User: The target is a DUF2007 domain-containing protein from a Rikenellaceae bacterium.

Target sequence: MKDTKMDSTSLIALARFDRAEQLAVARSILDNANIDSVVRNEYTATILPLGDNFAAELMVREEDAARASRLLRDFIKGI

Starting nanobody, numbered sequentially: QVQLVESGGGLVQPGRSLRLSCAASGYSFRFAFMAWYRQAPGKQRELVASIDIDGYTDYADSVKGRFTISRDNGKNTVYLQMNSLKPEDTAVYYCNVRGSSYWGQGTQVTVSS

The two are predicted to dock like this:
Amino acid sequence: MKDTKMDSTSLIALARFDRAEQLAVARSILDNANIDSVVRNEYTATILPLGDNFAAELMVREEDAARASRLLRDFIKGI
Amino acid sequence: QVQLVESGGGLVQPGRSLRLSCAASGYSFRFAFMAWYRQAPGKQRELVASIDIDGYTDYADSVKGRFTISRDNGKNTVYLQMNSLKPEDTAVYYCNVRGSSYWGQGTQVTVSS
Repeated sequence: MKDTKMDSTSLIALARFDRAEQLAVARSILDNANIDSVVRNEYTATILPLGDNFAAELMVREEDAARASRLLRDFIKGI
Repeated sequence: QVQLVESGGGLVQPGRSLRLSCAASGYSFRFAFMAWYRQAPGKQRELVASIDIDGYTDYADSVKGRFTISRDNGKNTVYLQMNSLKPEDTAVYYCNVRGSSYWGQGTQVTVSS
């Protein structure tokens, strides 16, 4: 049904993560709810020694954004 | 790269109002979790208000009933309406995406007789 590749113009950034384990937890929450996600700058996050200036952005389709935001709300508040 | 630019601060008397704006420029304009923070001299930065893409809002107890956060997704802009301002609201106000460790210059709000 929704087999199209994700289009960047229809994506919503949920959050930026400074650490790979935070990103992994967020992706796991979305995977468990069958919400597709794309990460922007994932390789940059693991390679660049920029410290506090790094952020990996977790992206979802606009149609999933409201549901994804509800699922991640408590996790985002805790970081 | 996205830049968040705060504006609307100033010097006002107690009881007056200000409206802060946070505009996104650059690469991406759509963020699900946005917030306003503030930092007074010698204190830690604190969350003031947050707004999610679905309209869910939350407020620090010290500002409930006086401050209102809102967003215009078409303009990628977040606002903070600050009514009934008190001297303890004096701080530099910052907007940010939740989870980001990058901070702009902020906008100074000073409430003084």

All structures and binding effects here are computed estimates that only experiments could confirm.

What happens with asparagine in place of the binder's Ser28?

Advisor: The predicted effect is negative, so the baseline stays. Ser28, in CDR1, only grazes the target's Arg40, and asparagine finds no steady partner. Farther away, binder Asp54 loses its salt bridge to target Arg73, for no obvious reason.

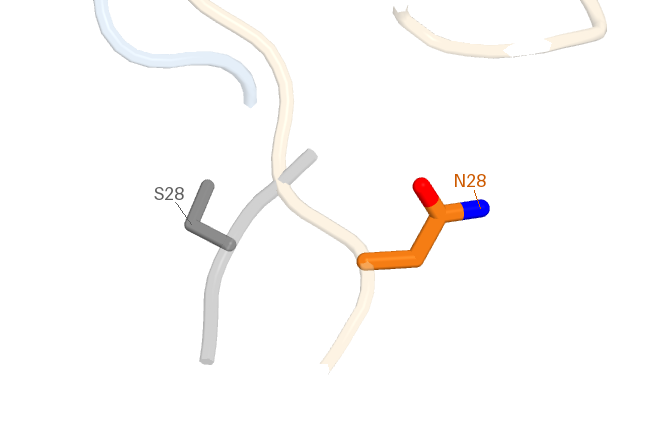
Asn28 with the old binder overlaid and no target residue near enough to draw; close-ups show old side chains gray, new ones orange and target residues blue. Each close-up shows one of several predicted models, with close polar atoms joined by dashes; the text goes by what most predictions agree on, which may be fewer bonds.

User: And serine in place of Tyr27?

Advisor: The predicted effect is positive, and this design becomes the baseline. Neither side chain at this CDR1 position holds a steady contact with the target, so contacts do not explain the gain.

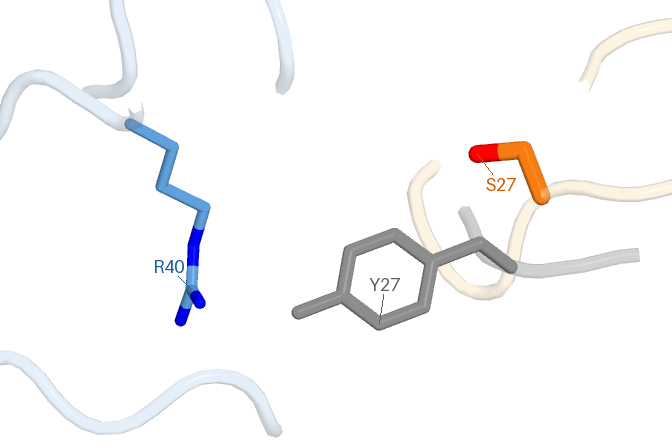
Serine in place of Tyr27, near target Arg40.

User: What about histidine in place of Arg30, serine in place of Ala32, asparagine in place of Tyr56 and tyrosine in place of Arg98?

Advisor: The predicted effect is strongly negative, with no reliable pose, and the baseline stands. In the baseline, binder Arg30 forms a salt bridge with target Glu62, Ala32 rests on target Leu14, and Tyr56 lies against target Arg73, while Arg98 makes only glancing contact. Mostly uncharged histidine would replace that salt bridge poorly, but no mutation can be singled out.

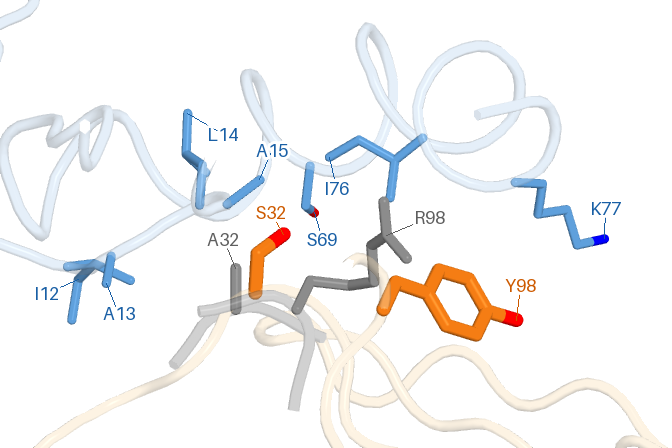
Tyr98 and Ser32 overlaid on the baseline pose, with target Ala13, Leu14 and Ile76.

User: Suppose we put tyrosine in place of both Phe29 and Phe31, asparagine in place of Asp54 and proline in place of Gly99?

Advisor: Here the predicted effect is positive, and all four carry forward. Binder Tyr29 stays against target Arg40 and Met59, trading Ala13 for Leu11. Tyr31 keeps target Ala13 and adds a hydrogen bond to Glu57, which phenylalanine's ring cannot make. In CDR2, Asn54 gives up salt bridges to target Arg70 and Arg73 but hydrogen-bonds to the Ala66 backbone.

In CDR3, Gly99 hardly reaches the target, whereas proline nestles against its nonpolar Phe17, Ile76 and Ile79. Proline may also stiffen the loop, as neighbouring Ser100 now pairs backbones with target Arg16. The credit belongs to the set.

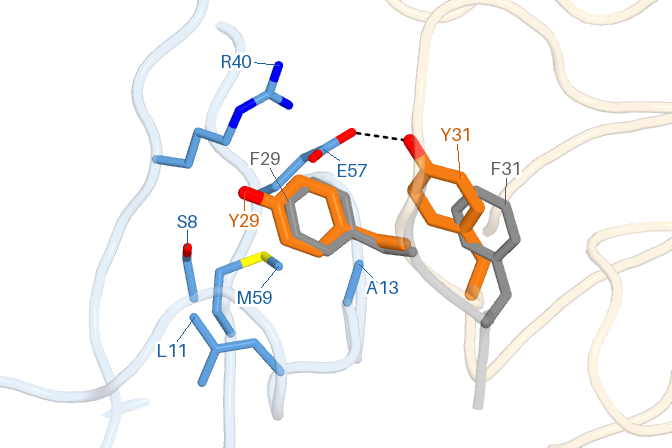
Tyr29 and Tyr31 with target Leu11, Ala13, Arg40, Glu57 and Met59.

User: How about tryptophan in place of Tyr29, leucine in place of Tyr31, isoleucine in place of Arg98 and arginine in place of Ser100?

Advisor: This design has a strongly negative predicted effect and is dropped. Leucine cannot reproduce Tyr31's hydrogen bond to target Glu57, tryptophan needs more room, and binder residues 98 and 100 both pair backbones with target Arg16 in the baseline. With no dependable pose, the cause stays open.

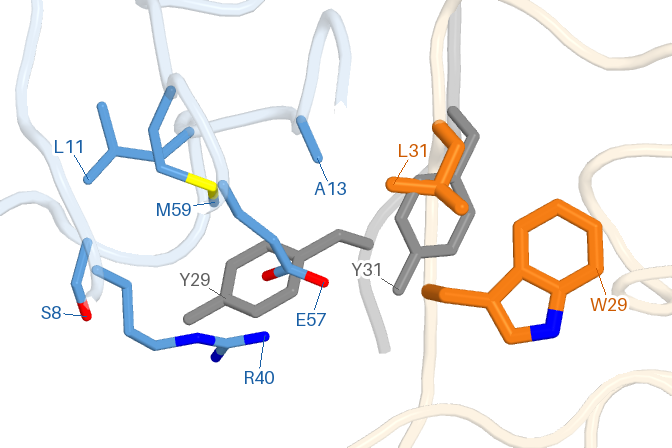
Trp29 and Leu31 with target Ala13, Arg40, Glu57 and Met59.

User: What if aspartate returns in place of Asn54, and glycine in place of Pro99?

Advisor: The predicted effect is negative, so Asn54 and Pro99 stay. Aspartate regains the salt bridges to target Arg70 and Arg73, but glycine abandons the nonpolar patch, and binder Ser100 loses its backbone pairing. The CDR3 contacts may matter more than the recovered charge pairs, though the two mutations are not separated.

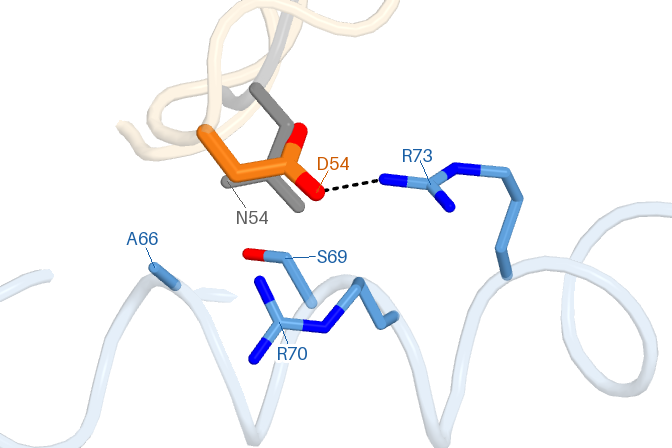
Asp54 with target Ala66, Arg70 and Arg73.

User: And glycine in place of Ile53, with isoleucine in place of Tyr56?

Advisor: Together their predicted effect is positive, making this the baseline. Ile53 leans on target Ala65, whereas glycine hydrogen-bonds through its backbone to target Ser69, perhaps because the loop can draw closer to the helix. Ile56 takes over tyrosine's contact with target Arg73.

The pose also shifts. Binder Tyr29 leaves target Leu11, Arg40 and Met59, but the Gly26 backbone now hydrogen-bonds to target Arg40, and Ser27 to both Arg40 and Glu57. Mutations in CDR2 thus change how CDR1 sits.

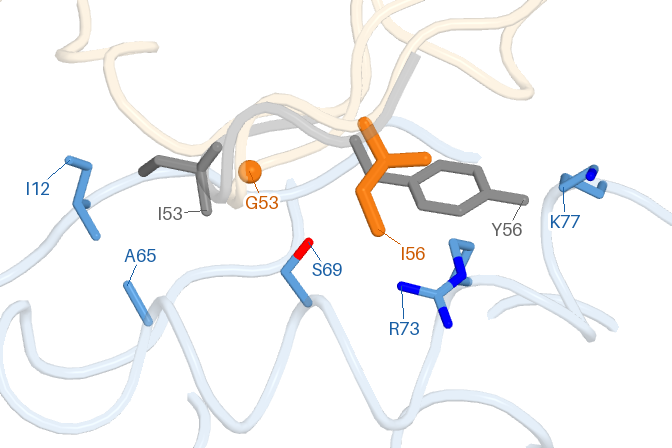
Gly53 and Ile56 with target Ala65, Ser69 and Arg73.

User: What does leucine in place of Phe33 do?

Advisor: Its predicted effect is negative, and Phe33 stays. This CDR1 ring spans the target's helical Ser69, Leu72, Arg73 and Ile76, while its backbone pairs with target Leu14. Leucine reaches just Ile76 and Lys77 and loses the pairing, suggesting that the site needs a broad, flat side chain.

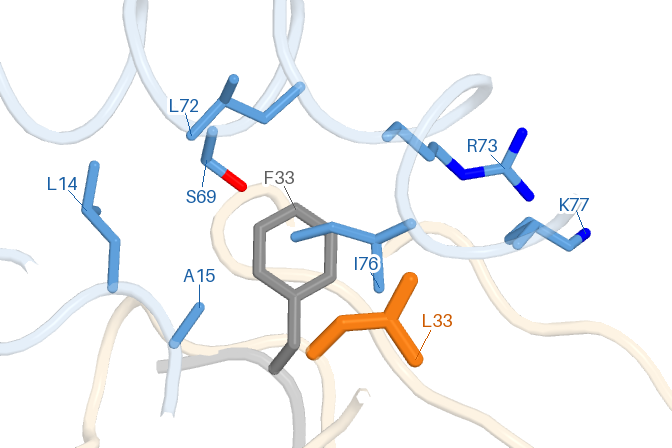
Leu33 with target Leu14, Leu72, Arg73, Ile76 and Lys77.

User: How do glutamine in place of Pro99 and proline in place of Ser101 fare?

Advisor: The predicted effect is strongly negative, leaving the baseline unchanged. Polar Gln99 hydrogen-bonds to the backbone of target Ile79 but leaves Phe17 and Ile76. Pro101 touches target Asp18 and Ala55 but loses the backbone hydrogen bond to Asp18, plausibly because proline has no amide hydrogen. Binder Ser100's backbone pairing goes too.

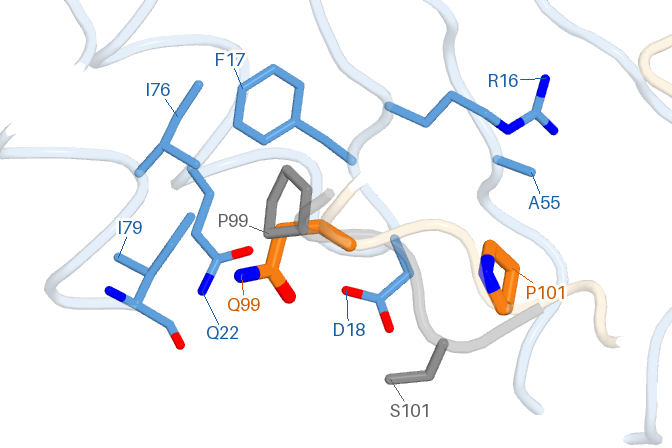
Gln99 and Pro101 with target Phe17, Asp18, Ile76 and Ile79.

User: Consider glutamate in place of Ser28, asparagine in place of Tyr31, tyrosine in place of Pro99 and threonine in place of Ser101.

Advisor: The set is dropped, with a strongly negative predicted effect and no trustworthy pose. In the baseline, binder Ser28 pairs backbones with target Ala13, and Tyr31 now covers target Ile12, Glu62, Ala65 and Ala66. Asparagine would cover less, and tyrosine lacks Pro99's rigidity, but individual blame is uncertain.

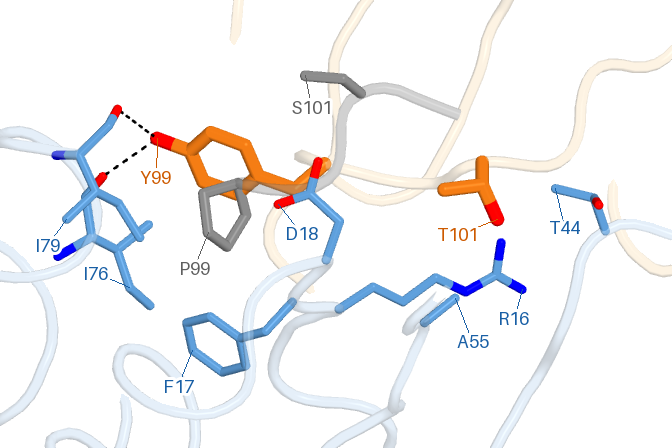
Tyr99 and Thr101 with target Phe17, Asp18, Ile76 and Ile79.

User: And arginine in place of Ser101?

Advisor: The predicted effect is about neutral, so serine stays. Both residues hydrogen-bond to target Asp18 through the backbone, which probably explains why such different side chains fare alike.

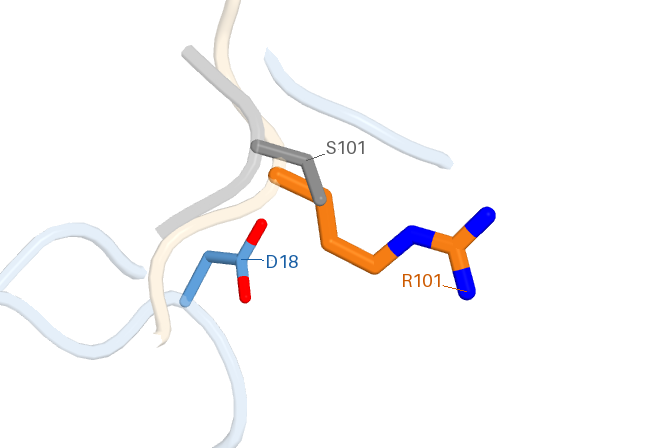
Arg101 with target Asp18.

User: What about valine in place of Ser27 and glutamate in place of Gly53?

Advisor: For this pair the predicted effect is strongly negative, and the baseline holds. Valine has no hydroxyl to bond with target Arg40 and Glu57. Glu53 touches target Ser69 but loses the backbone hydrogen bond. CDR1 also slips, with Arg30 replacing Ser28 as the backbone partner of target Ala13.

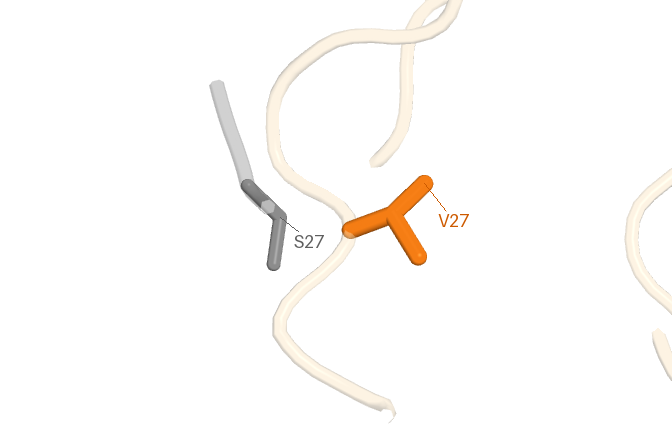
Val27 with the old binder overlaid and no target residue near enough to draw.

User: Take asparagine in place of Ser27, phenylalanine in place of Asn54, threonine in place of Ser100 and histidine in place of Ser101.

Advisor: The predicted effect is negative, and none is kept. Asn27 merely brushes target Arg40. Phe54 spreads over target Ala65, Ala66 and Ser69, but the hydrogen bonds from binder positions 53 and 54 to that helix vanish. Thr100 loses a hydrogen bond to target Asp18 while His101 adds one, so the cost may lie mainly in CDR1 and CDR2.

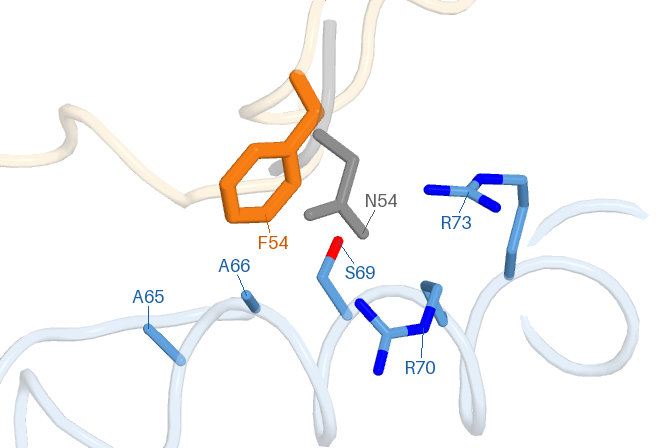
Phe54 with target Ala65, Ala66 and Ser69.

User: What happens with leucine in place of Gly53?

Advisor: Even alone, this mutation has a strongly negative predicted effect, so glycine stays. Leucine rests on target Ala65, as isoleucine did, and the backbone bond to Ser69 disappears. Binder Gly26 and Ser27 lose their hydrogen bonds as well. Since the isoleucine and glutamate designs also trail the baseline, bulk here probably holds the binder out of its favored pose.

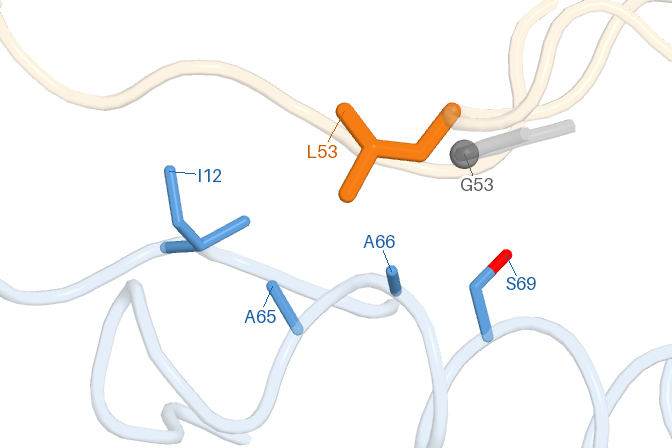
Leu53 with target Ala65, Ala66 and Ser69.

User: And phenylalanine in place of Tyr31, with threonine in place of Asp52?

Advisor: The predicted effect is negative, so both are set aside. Phe31 keeps target Ile12, Ala65 and Ala66 but no longer reaches Glu62. Thr52 still touches target Arg73 but, being uncharged, cannot form the salt bridge. Either loss could contribute.

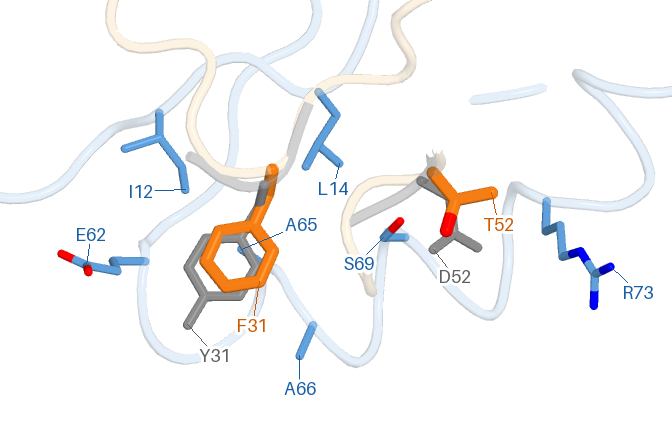
Phe31 and Thr52 with target Ile12, Glu62 and Arg73.

User: How about aspartate in place of Ser27, leucine in place of Tyr31, glutamate in place of Ile56 and isoleucine in place of Arg98?

Advisor: A strongly negative predicted effect, with no credible pose, leaves the baseline in place. Aspartate could repel target Glu57, leucine removes the ring beside target Ile12, and glutamate replaces a nonpolar contact with target Arg73. Leu31 and Ile98 also appear together in an earlier design without a reliable pose, but neither is tested alone.

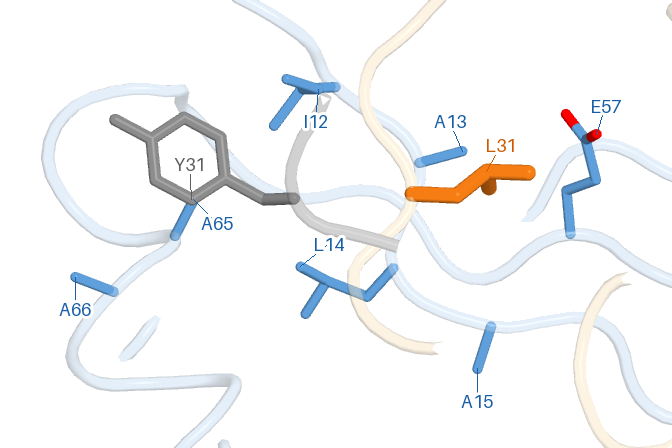
Leu31 overlaid on the baseline pose, with target Ile12, Ala65 and Ala66.

User: And threonine in place of Ser27, methionine in place of Phe33, and asparagine in place of both Arg98 and Pro99?

Advisor: The predicted effect is again strongly negative, and no convincing pose emerges. The design disturbs Ser27's polar site and Arg98, which pairs backbones with target Arg16, and removes the Phe33 and Pro99 rings that flank target Ile76. Their separate costs are unknown.

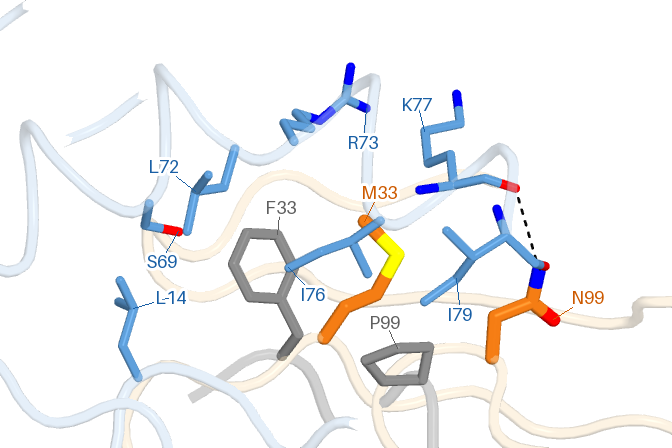
Met33 and Asn99 with target Leu72, Ile76 and Ile79.

User: Which design is best overall, and what does this target want?

Advisor: The best carries Ser27, Tyr29, Tyr31, Gly53, Asn54, Ile56 and Pro99. It is predicted to be far better than the start, with a confidently modelled interface.

Final sequence: QVQLVESGGGLVQPGRSLRLSCAASGSSYRYAFMAWYRQAPGKQRELVASIDGNGITDYADSVKGRFTISRDNGKNTVYLQMNSLKPEDTAVYYCNVRPSSYWGQGTQVTVSS

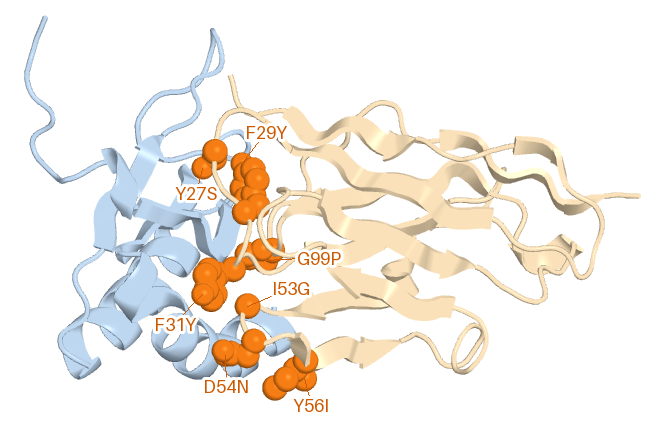
The final complex, target pale blue and binder pale orange, with mutated side chains as orange spheres.

The predictions favor backbone pairing with the target's strand, from binder Ser28 to Ala13, Phe33 to Leu14, and Arg98 and Ser100 to Arg16. Against the target's helix, they favor an aromatic ring at binder position 33 and glycine at 53, both supported by single mutations.

Combined mutations point to small, polar Ser27 for target Arg40 and Glu57, Tyr31 over Ile12 and Glu62, Asn54 at the Ala66 backbone, and rigid, nonpolar Pro99 against Phe17, Ile76 and Ile79. The best model also keeps salt bridges from binder Arg30, Asp52 and Asp58 to target Glu62, Arg73 and Lys77, respectively, though none is tested alone.

Position 101 tolerates serine or arginine. The predictions argue against bulk at 53 and losing the ring at 33, and more tentatively against proline at 101 or replacing Ser27, Tyr31 or Pro99.